# Editing a minibinder against a Vibrio hepatarius N-acetyltransferase domain

Target, an N-acetyltransferase domain-containing protein from Vibrio hepatarius: MKVALMNIKDSEMEVVFSVTKVALFPYVDAVFGWDDNFQRARLANDYDLNWYFWIYQGRERVGLVCYKHVTTRLHLHLLIIFPEFQGRGIGAQVMDLLKQEAIDASRQMMTLSSFIANSEAIRFYTDLGYVIEESDKDFYHLTLAIEDA

Starting 64-residue minibinder: MTEVEKRYAEHFIRTVEREGAVSPEELELLRRAVEESDMEAWERLKAAADKALGGILATDFTAS

Folding the sequences together gives this model.
């Protein structure tokens, strides 16, 4: 079934916080330390509301994505597939949707950063053709070049 | 600045440096604001540097 993206509502930011904590707490805590109020503020203030989308498969909400267009890039901030929906290729379908959007907007590349410790996420992106362009002690910084027609 | 705030600020500075978004002088001002726990200077300098990044926030992470 084809996935669809639906912008979140401002009233749903506490749900965004909750699902983000479930998905990323061990990585964020290990690298930065976790503070609930800091994370609530960061998720609400550092990202535009218009960059957040619920991922739907039919009528089911299956995940959350946060991304934006900046300069010549489509940059992915967050991709979460809820645990009960993982392993069904939903993440790959979302990334294909975003790639098509980047192509349609004449972007030159897709970029993202992912925790080095999250080896499953790294493999997911590298299987889709993303390349690790740089790293620091905690993150890989990945790029997918977009071949224009 | 709390420890969490400092760790995020340091990550932001690494991102700004990696992207080449600001001058070496501006980078030093960002570092000094964190070192001195100067929240007012940090907020101002961060906002300017974030605009230079084209609005790319320094802390990203993804799960699949």
């Amino acid at each position: 079934m084809k996935v669809a993206l639906m912008n979140i509502k401002d009233s749903e930011m506490e749900v965004v916080f909750s699902v983000t904590k479930v998905a990323l707490f061990p990585y964020v805590d290990a690298v930065f330390g976790w503070d609930d109020n800091f994370q609530r503020a960061r998720l609400a203030n550092d990202y535009d509301l218009n960059w957040y989308f619920w991922i739907y498969q039919g009528r089911e909400r299956v995940g959350l994505v946060c991304y934006k267009h900046v300069t010549t890039r489509l940059h992915l901030h967050l991709l979460i597939i809820f645990p009960e929906f993982q392993g069904r290729g939903i993440g790959a379908q979302v990334m294909d949707l975003l790639k098509q959007e980047a192509i349609d907007a004449s972007r030159q590349m897709m970029t993202l950063s992912s925790f080095i410790a999250n080896s499953e996420a790294i493999r997911f992106y590298t299987d889709l053709g993303y390349v690790i362009e740089e790293s620091d002690k905690d993150f890989y910084h990945l790029t997918l070049a977009i071949e224009d027609a | 600045m709390t420890e969490v705030e400092k760790r995020y600020a340091e990550h932001f500075i690494r991102t700004v440096e990696r992207e080449g978004a600001v001058s070496p002088e501006e980078l030093e001002l960002l570092r000094r604001a964190v070192e001195e726990s100067d929240m007012e200077a940090w907020e101002r300098l961060k906002a300017a540097a974030d605009k230079a990044l084209g609005g790319i926030l320094a802390t990203d992470f993804t799960a699949s």

The site combined a helical patch around target Phe32 and Phe38 with strands bearing His75, His77 and Phe115. The binder's first helix lay against the patch, and its C-terminal loop ran along the strands. All structures and binding effects here were computed and would need experiments to confirm them. Each round was compared with the template, the best design up to that point.

## Round 1: Y8E+H11L+E19W+K46Y

The combination was predicted to be severely damaging, and no reliable complex emerged. Binder Tyr8 and His11 had covered target Phe32, while Glu19 and Lys46 had formed salt bridges with target Arg73 and Asp46. Losing rings and charge pairs together probably removed too much support.

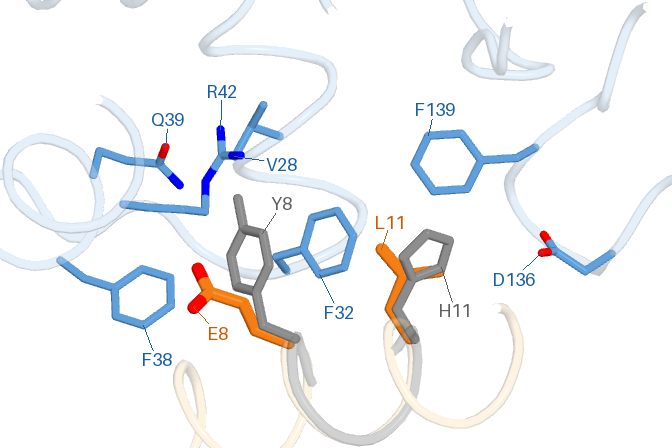
Y8E+H11L on the template's pose near target Phe32 and Phe38, with old side chains gray, new ones orange and target residues blue. In every panel, a dashed line is a polar contact in that particular model; only those that persist from model to model count as bonds in the text.

## Round 2: E5R+Y8D+F61D+A63P

Predicted binding was far weaker, with no dependable placement. Aspartates replaced binder Tyr8 and Phe61, putting charge where rings had met largely hydrophobic surfaces. Proline also lacks the backbone NH, which may have mattered because binder Ala63 had hydrogen-bonded to the backbone of target Leu79 and Ile80.

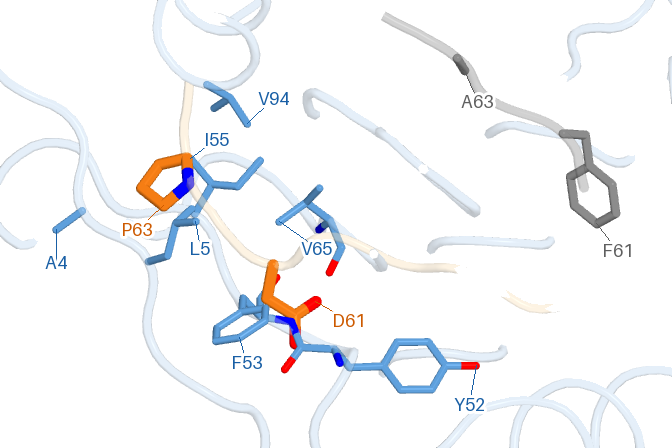
F61D+A63P overlaid on the template's pose, with target Tyr52, Phe53 and Val65.

## Round 3: I56V+S64L

This pair was predicted to be tolerated, and the template stayed unchanged. Binder Val56 still met target Val70, and Leu64 still met target Phe124. Backbone hydrogen bonds to target Arg42, Ile80 and Gln86 disappeared, perhaps offsetting any benefit from the more hydrophobic terminus.

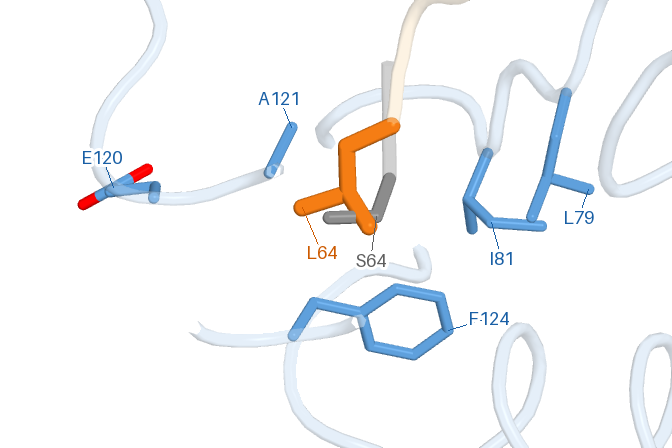
S64L beside target Leu79, Ile81 and Phe124.

## Round 4: R14M+I56V+D60S+T62S

These edits were expected to leave affinity about the same and were not kept. Binder Met14 removed a positive charge near target Lys137. Ser60 exchanged hydrogen bonds with target His75 and His77 for ones to the backbone of Leu76 and Ser113, while binder Ser62 kept a bond to target Ser114 but lost the leucine contacts. Gains and losses apparently balanced.

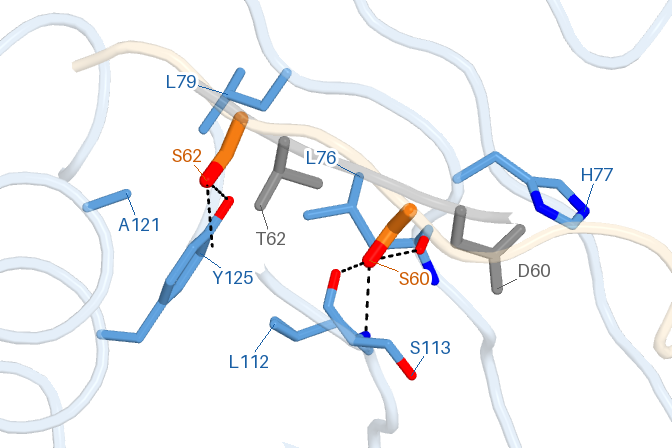
D60S+T62S among target His77, Ser113 and Tyr125.

## Round 5: E19K+I56V+L57P+S64L

The set was predicted to be advantageous, and all four edits entered the template. Charge reversal at binder position 19 moved its salt bridge from target Arg73 to Glu134. Binder Pro57 rested against target Tyr47 and His77 and may have stiffened the loop. Because I56V+S64L had been neutral in round 3, E19K, L57P or both probably contributed.

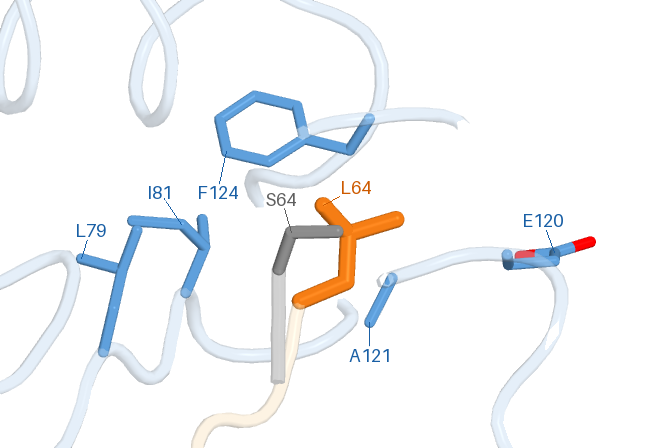
S64L with target Leu79, Ala121 and Phe124.

## Round 6: R7L+Y8I+R18V+A63Y

Affinity was expected to fall sharply, and the binder could not be placed with confidence. Binder Arg18 had paired with target Glu134 and Asp136, which valine cannot do. Isoleucine removed the ring and hydroxyl of binder Tyr8, and tyrosine may have been too bulky where Ala63 had adjoined target Leu24.

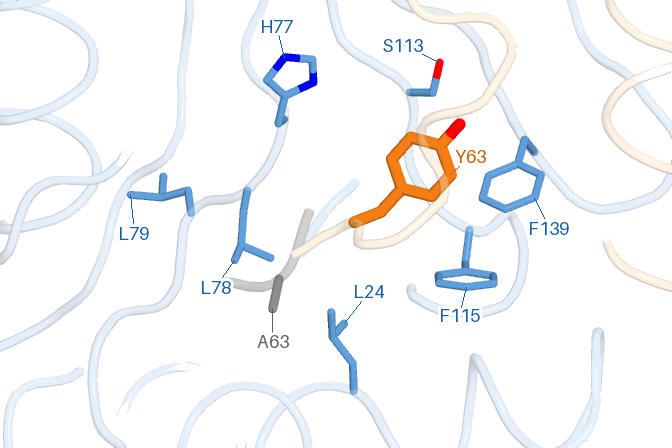
A63Y superposed on the template's pose near target Leu24, Leu78 and Phe115.

## Round 7: R7M+G55V+F61H+A63W

These edits were predicted to be highly damaging and left the binding mode unresolved. Histidine made binder position 61 more polar, and tryptophan greatly enlarged position 63. Valine may also have restricted the loop at binder Gly55, whose backbone had bonded to target Lys68.

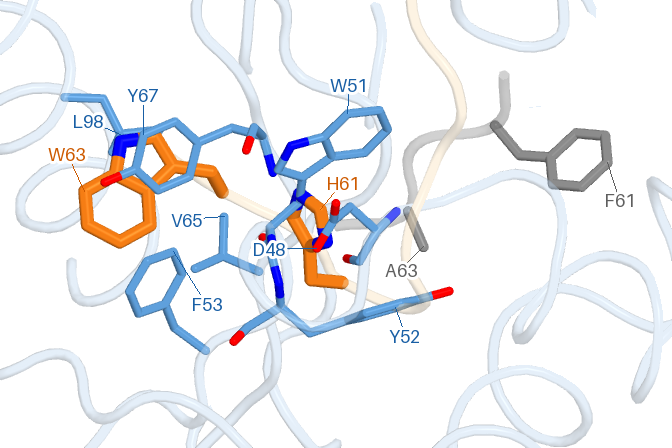
F61H+A63W laid onto the template's pose, with target Trp51, Tyr52 and Phe53.

## Round 8: E26S+E40T

Predicted binding was essentially unchanged, and the template was retained. Binder positions 26 and 40, in the second and third helices, had no lasting contact with the target before or after, consistent with their charges being dispensable.

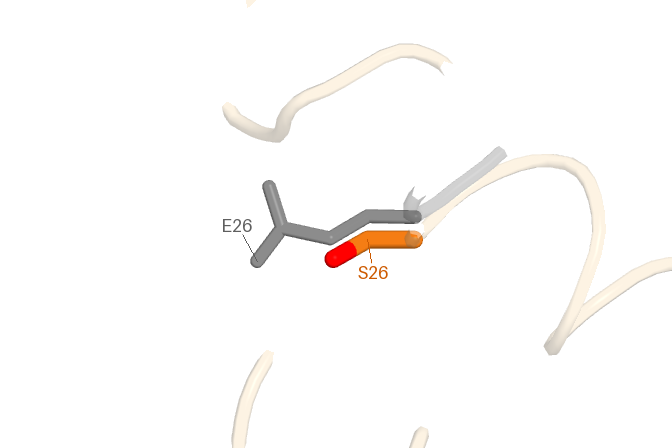
E26S, with no target residue close enough to show.

## Round 9: Y8V+T62E

This pair was expected to reduce affinity. Binder Val8 still reached target Phe32 and Phe38 but lost Arg42 and the hydrogen bond to Gln39. Binder Thr62 had fitted against target Leu76, Leu78 and Tyr125, whereas Glu62 only grazed its neighbours. A long, charged side chain probably suited that partly hydrophobic spot poorly.

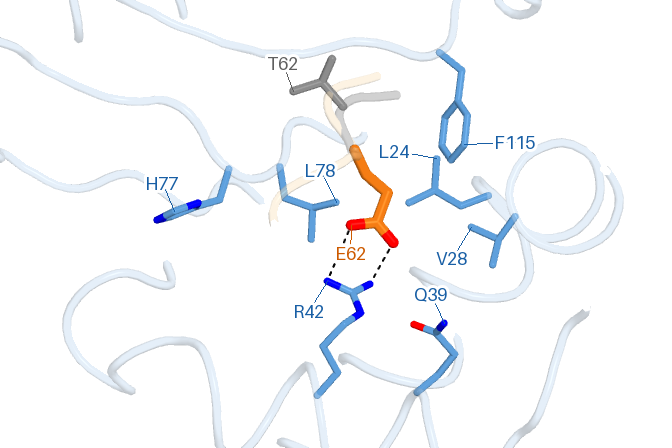
T62E near target Leu24, His77 and Leu78.

## Round 10: H11R+F12Y+G54D+F61Y

The combination was predicted to be damaging. Binder Arg11 added a salt bridge to target Asp136, and binder Tyr61 kept the phenylalanine's contacts while hydrogen-bonding to target Arg42. Positions 12 and 54 contributed little directly. The contacts did not explain the loss, although burying polar groups or replacing a flexible glycine could have carried a cost.

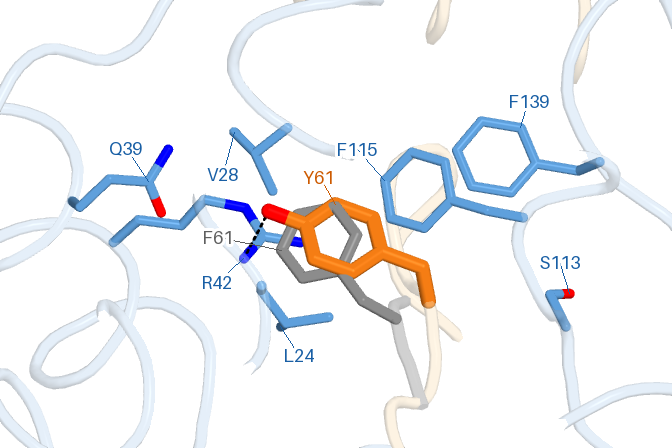
F61Y among target Leu24, Val28, Arg42 and Phe115.

## Round 11: R7G+Y8F+V56M+T59I

Predicted binding was much weaker. Binder Gly7 gave up most of arginine's contact with target Phe32 and may have destabilized the helix. Binder Phe8 stayed on the aromatic patch but could not hydrogen-bond to target Gln39. In the loop, Met56 met target Arg73, and Ile59 lost a backbone bond to target Arg42.

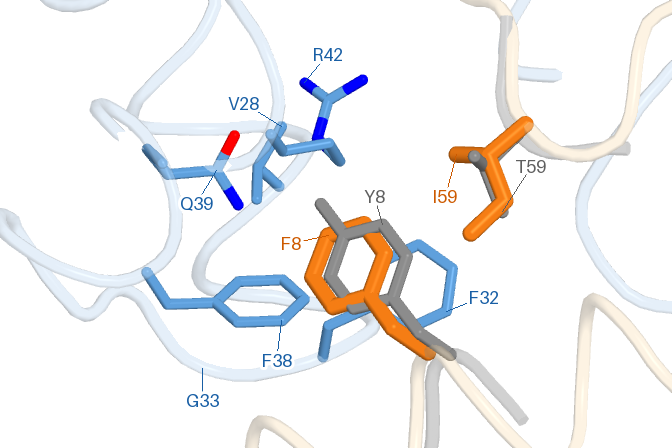
Y8F+T59I with target Phe32, Phe38, Gln39 and Arg42.

## Round 12: Y8T+L53H+F61M+L64F

These edits were expected to lower affinity. Binder Thr8 retained only target Phe38 from tyrosine's partners. Met61 occupied much the same pocket as phenylalanine, and Phe64 spread onto target Leu79, Ala121 and Tyr125. The wider terminal contact apparently did not compensate for changes elsewhere.

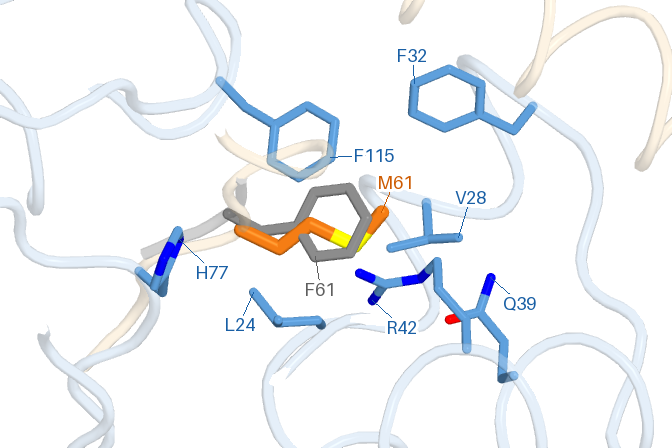
F61M surrounded by target Leu24, Val28, Phe32 and Phe115.

## Round 13: E26S+L27E

This pair was predicted to be advantageous and became part of the template. Neither position, both in the binder's second helix, engaged the target directly. Elsewhere, binder Arg14 met target Lys137, binder Trp42 met target Phe38, and binder Lys46 paired with target Asp46, although Tyr8 left target Arg42. An indirect effect on helix arrangement was plausible. Round 8 pointed toward L27E, but that edit was never tested alone.

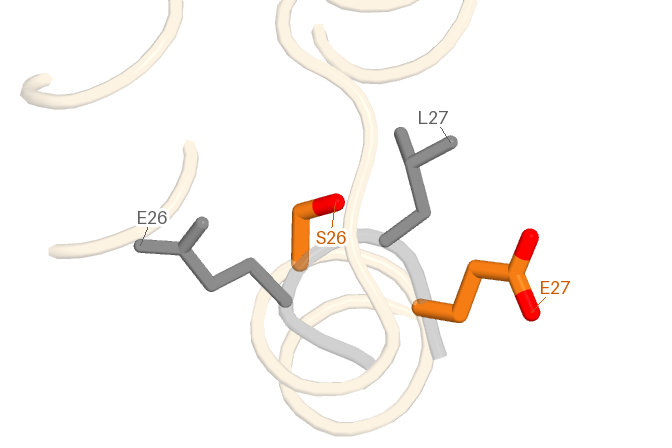
E26S+L27E with the old binder laid onto the new pose and no target residue near enough to draw.

## Round 14: V22Y+S23T+W42Y+F61Y

The set was expected to reduce affinity greatly. Binder Tyr61 left the pocket formed by target Leu24, Val28 and Phe115 and lay against His75, His77 and Ser113. Binder Tyr42 lost tryptophan's contact with target Phe38, and salt bridges from binder Arg18 and Lys19 were lost. Tyr61 had stayed seated in round 10, so its hydroxyl alone did not account for the shift.

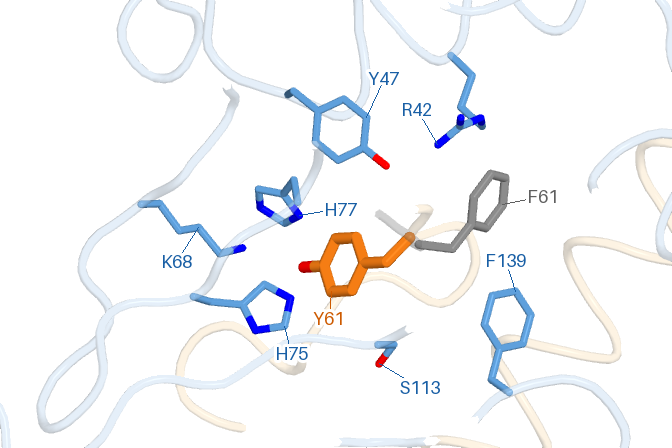
F61Y beside target His75, His77 and Ser113.

## Round 15: S37D+D50E

Predicted binding was weaker. Both binder positions lay outside the interface, yet the Arg14, Trp42 and Lys46 contacts gained in round 13 disappeared. Other contacts formed, including binder Tyr8 with target Arg42, so a shift in the binder's seating was a possible cause.

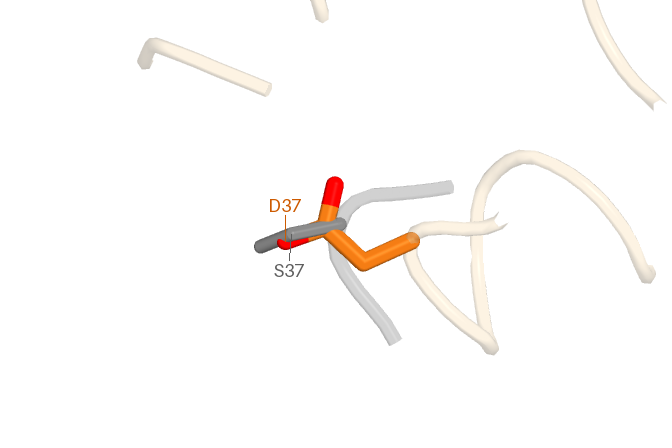
S37D, with no target residue within drawing range.

## Round 16: S23T+S37D

This pair was predicted to be strongly damaging. Neither binder loop position contacted the target, but the same round 13 gains vanished. Such serines often cap helices, so the edits may have disturbed the fold. The contacts did not explain the size of the loss.

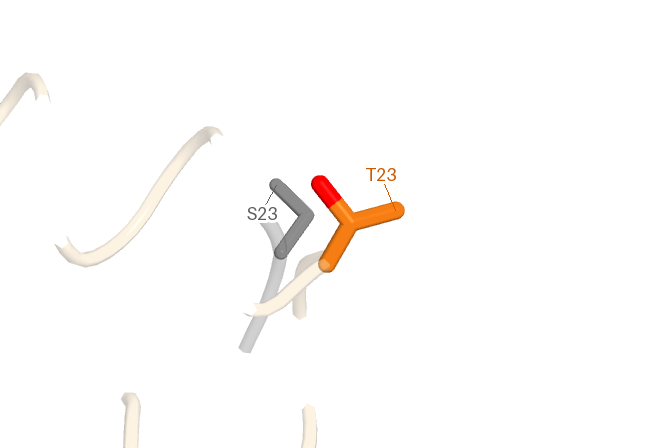
S23T with the old binder overlaid on the new pose and no target residue close by.

## Round 17: E40T+D50E

Affinity was expected to decline. These positions in the binder's third helix stayed clear of the target, while binder Val4, Arg14 and Trp42 lost contact with target Asp35, Lys137 and Phe38, respectively. E40T had been tolerated in round 8, casting some suspicion on D50E, though in a different template.

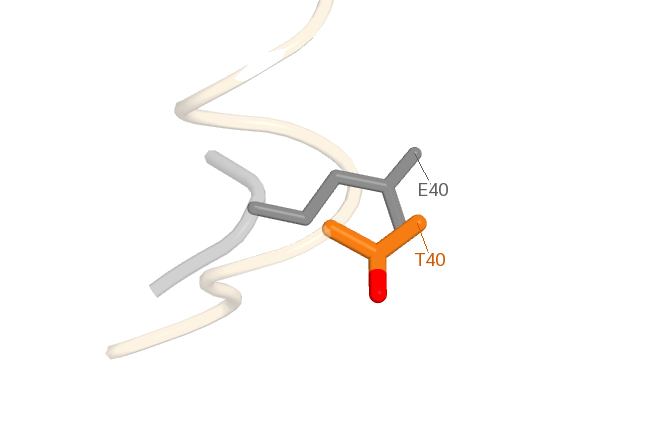
E40T, with no target residue near enough to display.

## The final design and what the target favored

The best design came from round 13 and carried E19K+E26S+L27E+I56V+L57P+S64L. Its interface was modelled with confidence, and its predicted binding was far stronger than that of the start.

Final sequence: MTEVEKRYAEHFIRTVERKGAVSPESEELLRRAVEESDMEAWERLKAAADKALGGVPATDFTAL

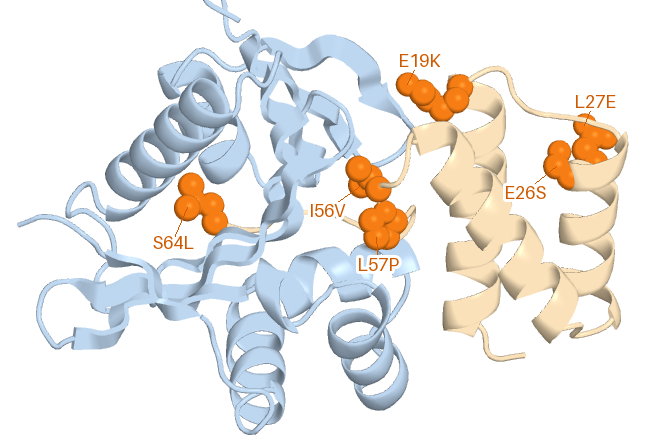
The final complex, with the target pale blue, the binder pale orange and side chains that differ from the start as orange spheres.

The predictions favored two aromatic anchors on the binder. Tyr8 covered target Phe32 and Phe38 and hydrogen-bonded to Gln39, supported by binder Val4, Arg7, His11 and Trp42. Phe61 filled the pocket of target Leu24, Val28, Arg42, Phe115 and Phe139. Every variant replacing either anchor fared worse, although each carried other edits too.

Around them, the models favored positive side chains at binder positions 18 and 19 for target Glu134 and Asp136, and at 46 for target Asp46. The loop suited proline at 57, small hydrogen-bonding residues at 60 and 62, and alanine at 63, with leucine accepted at 64 against target Phe124.

The predictions argued against charge at positions 8, 61 and 62, proline or large rings at 63, and glycine at 7. They also favored preserving binder Ser23, Ser37 and Asp50, since edits away from the interface could still weaken predicted binding.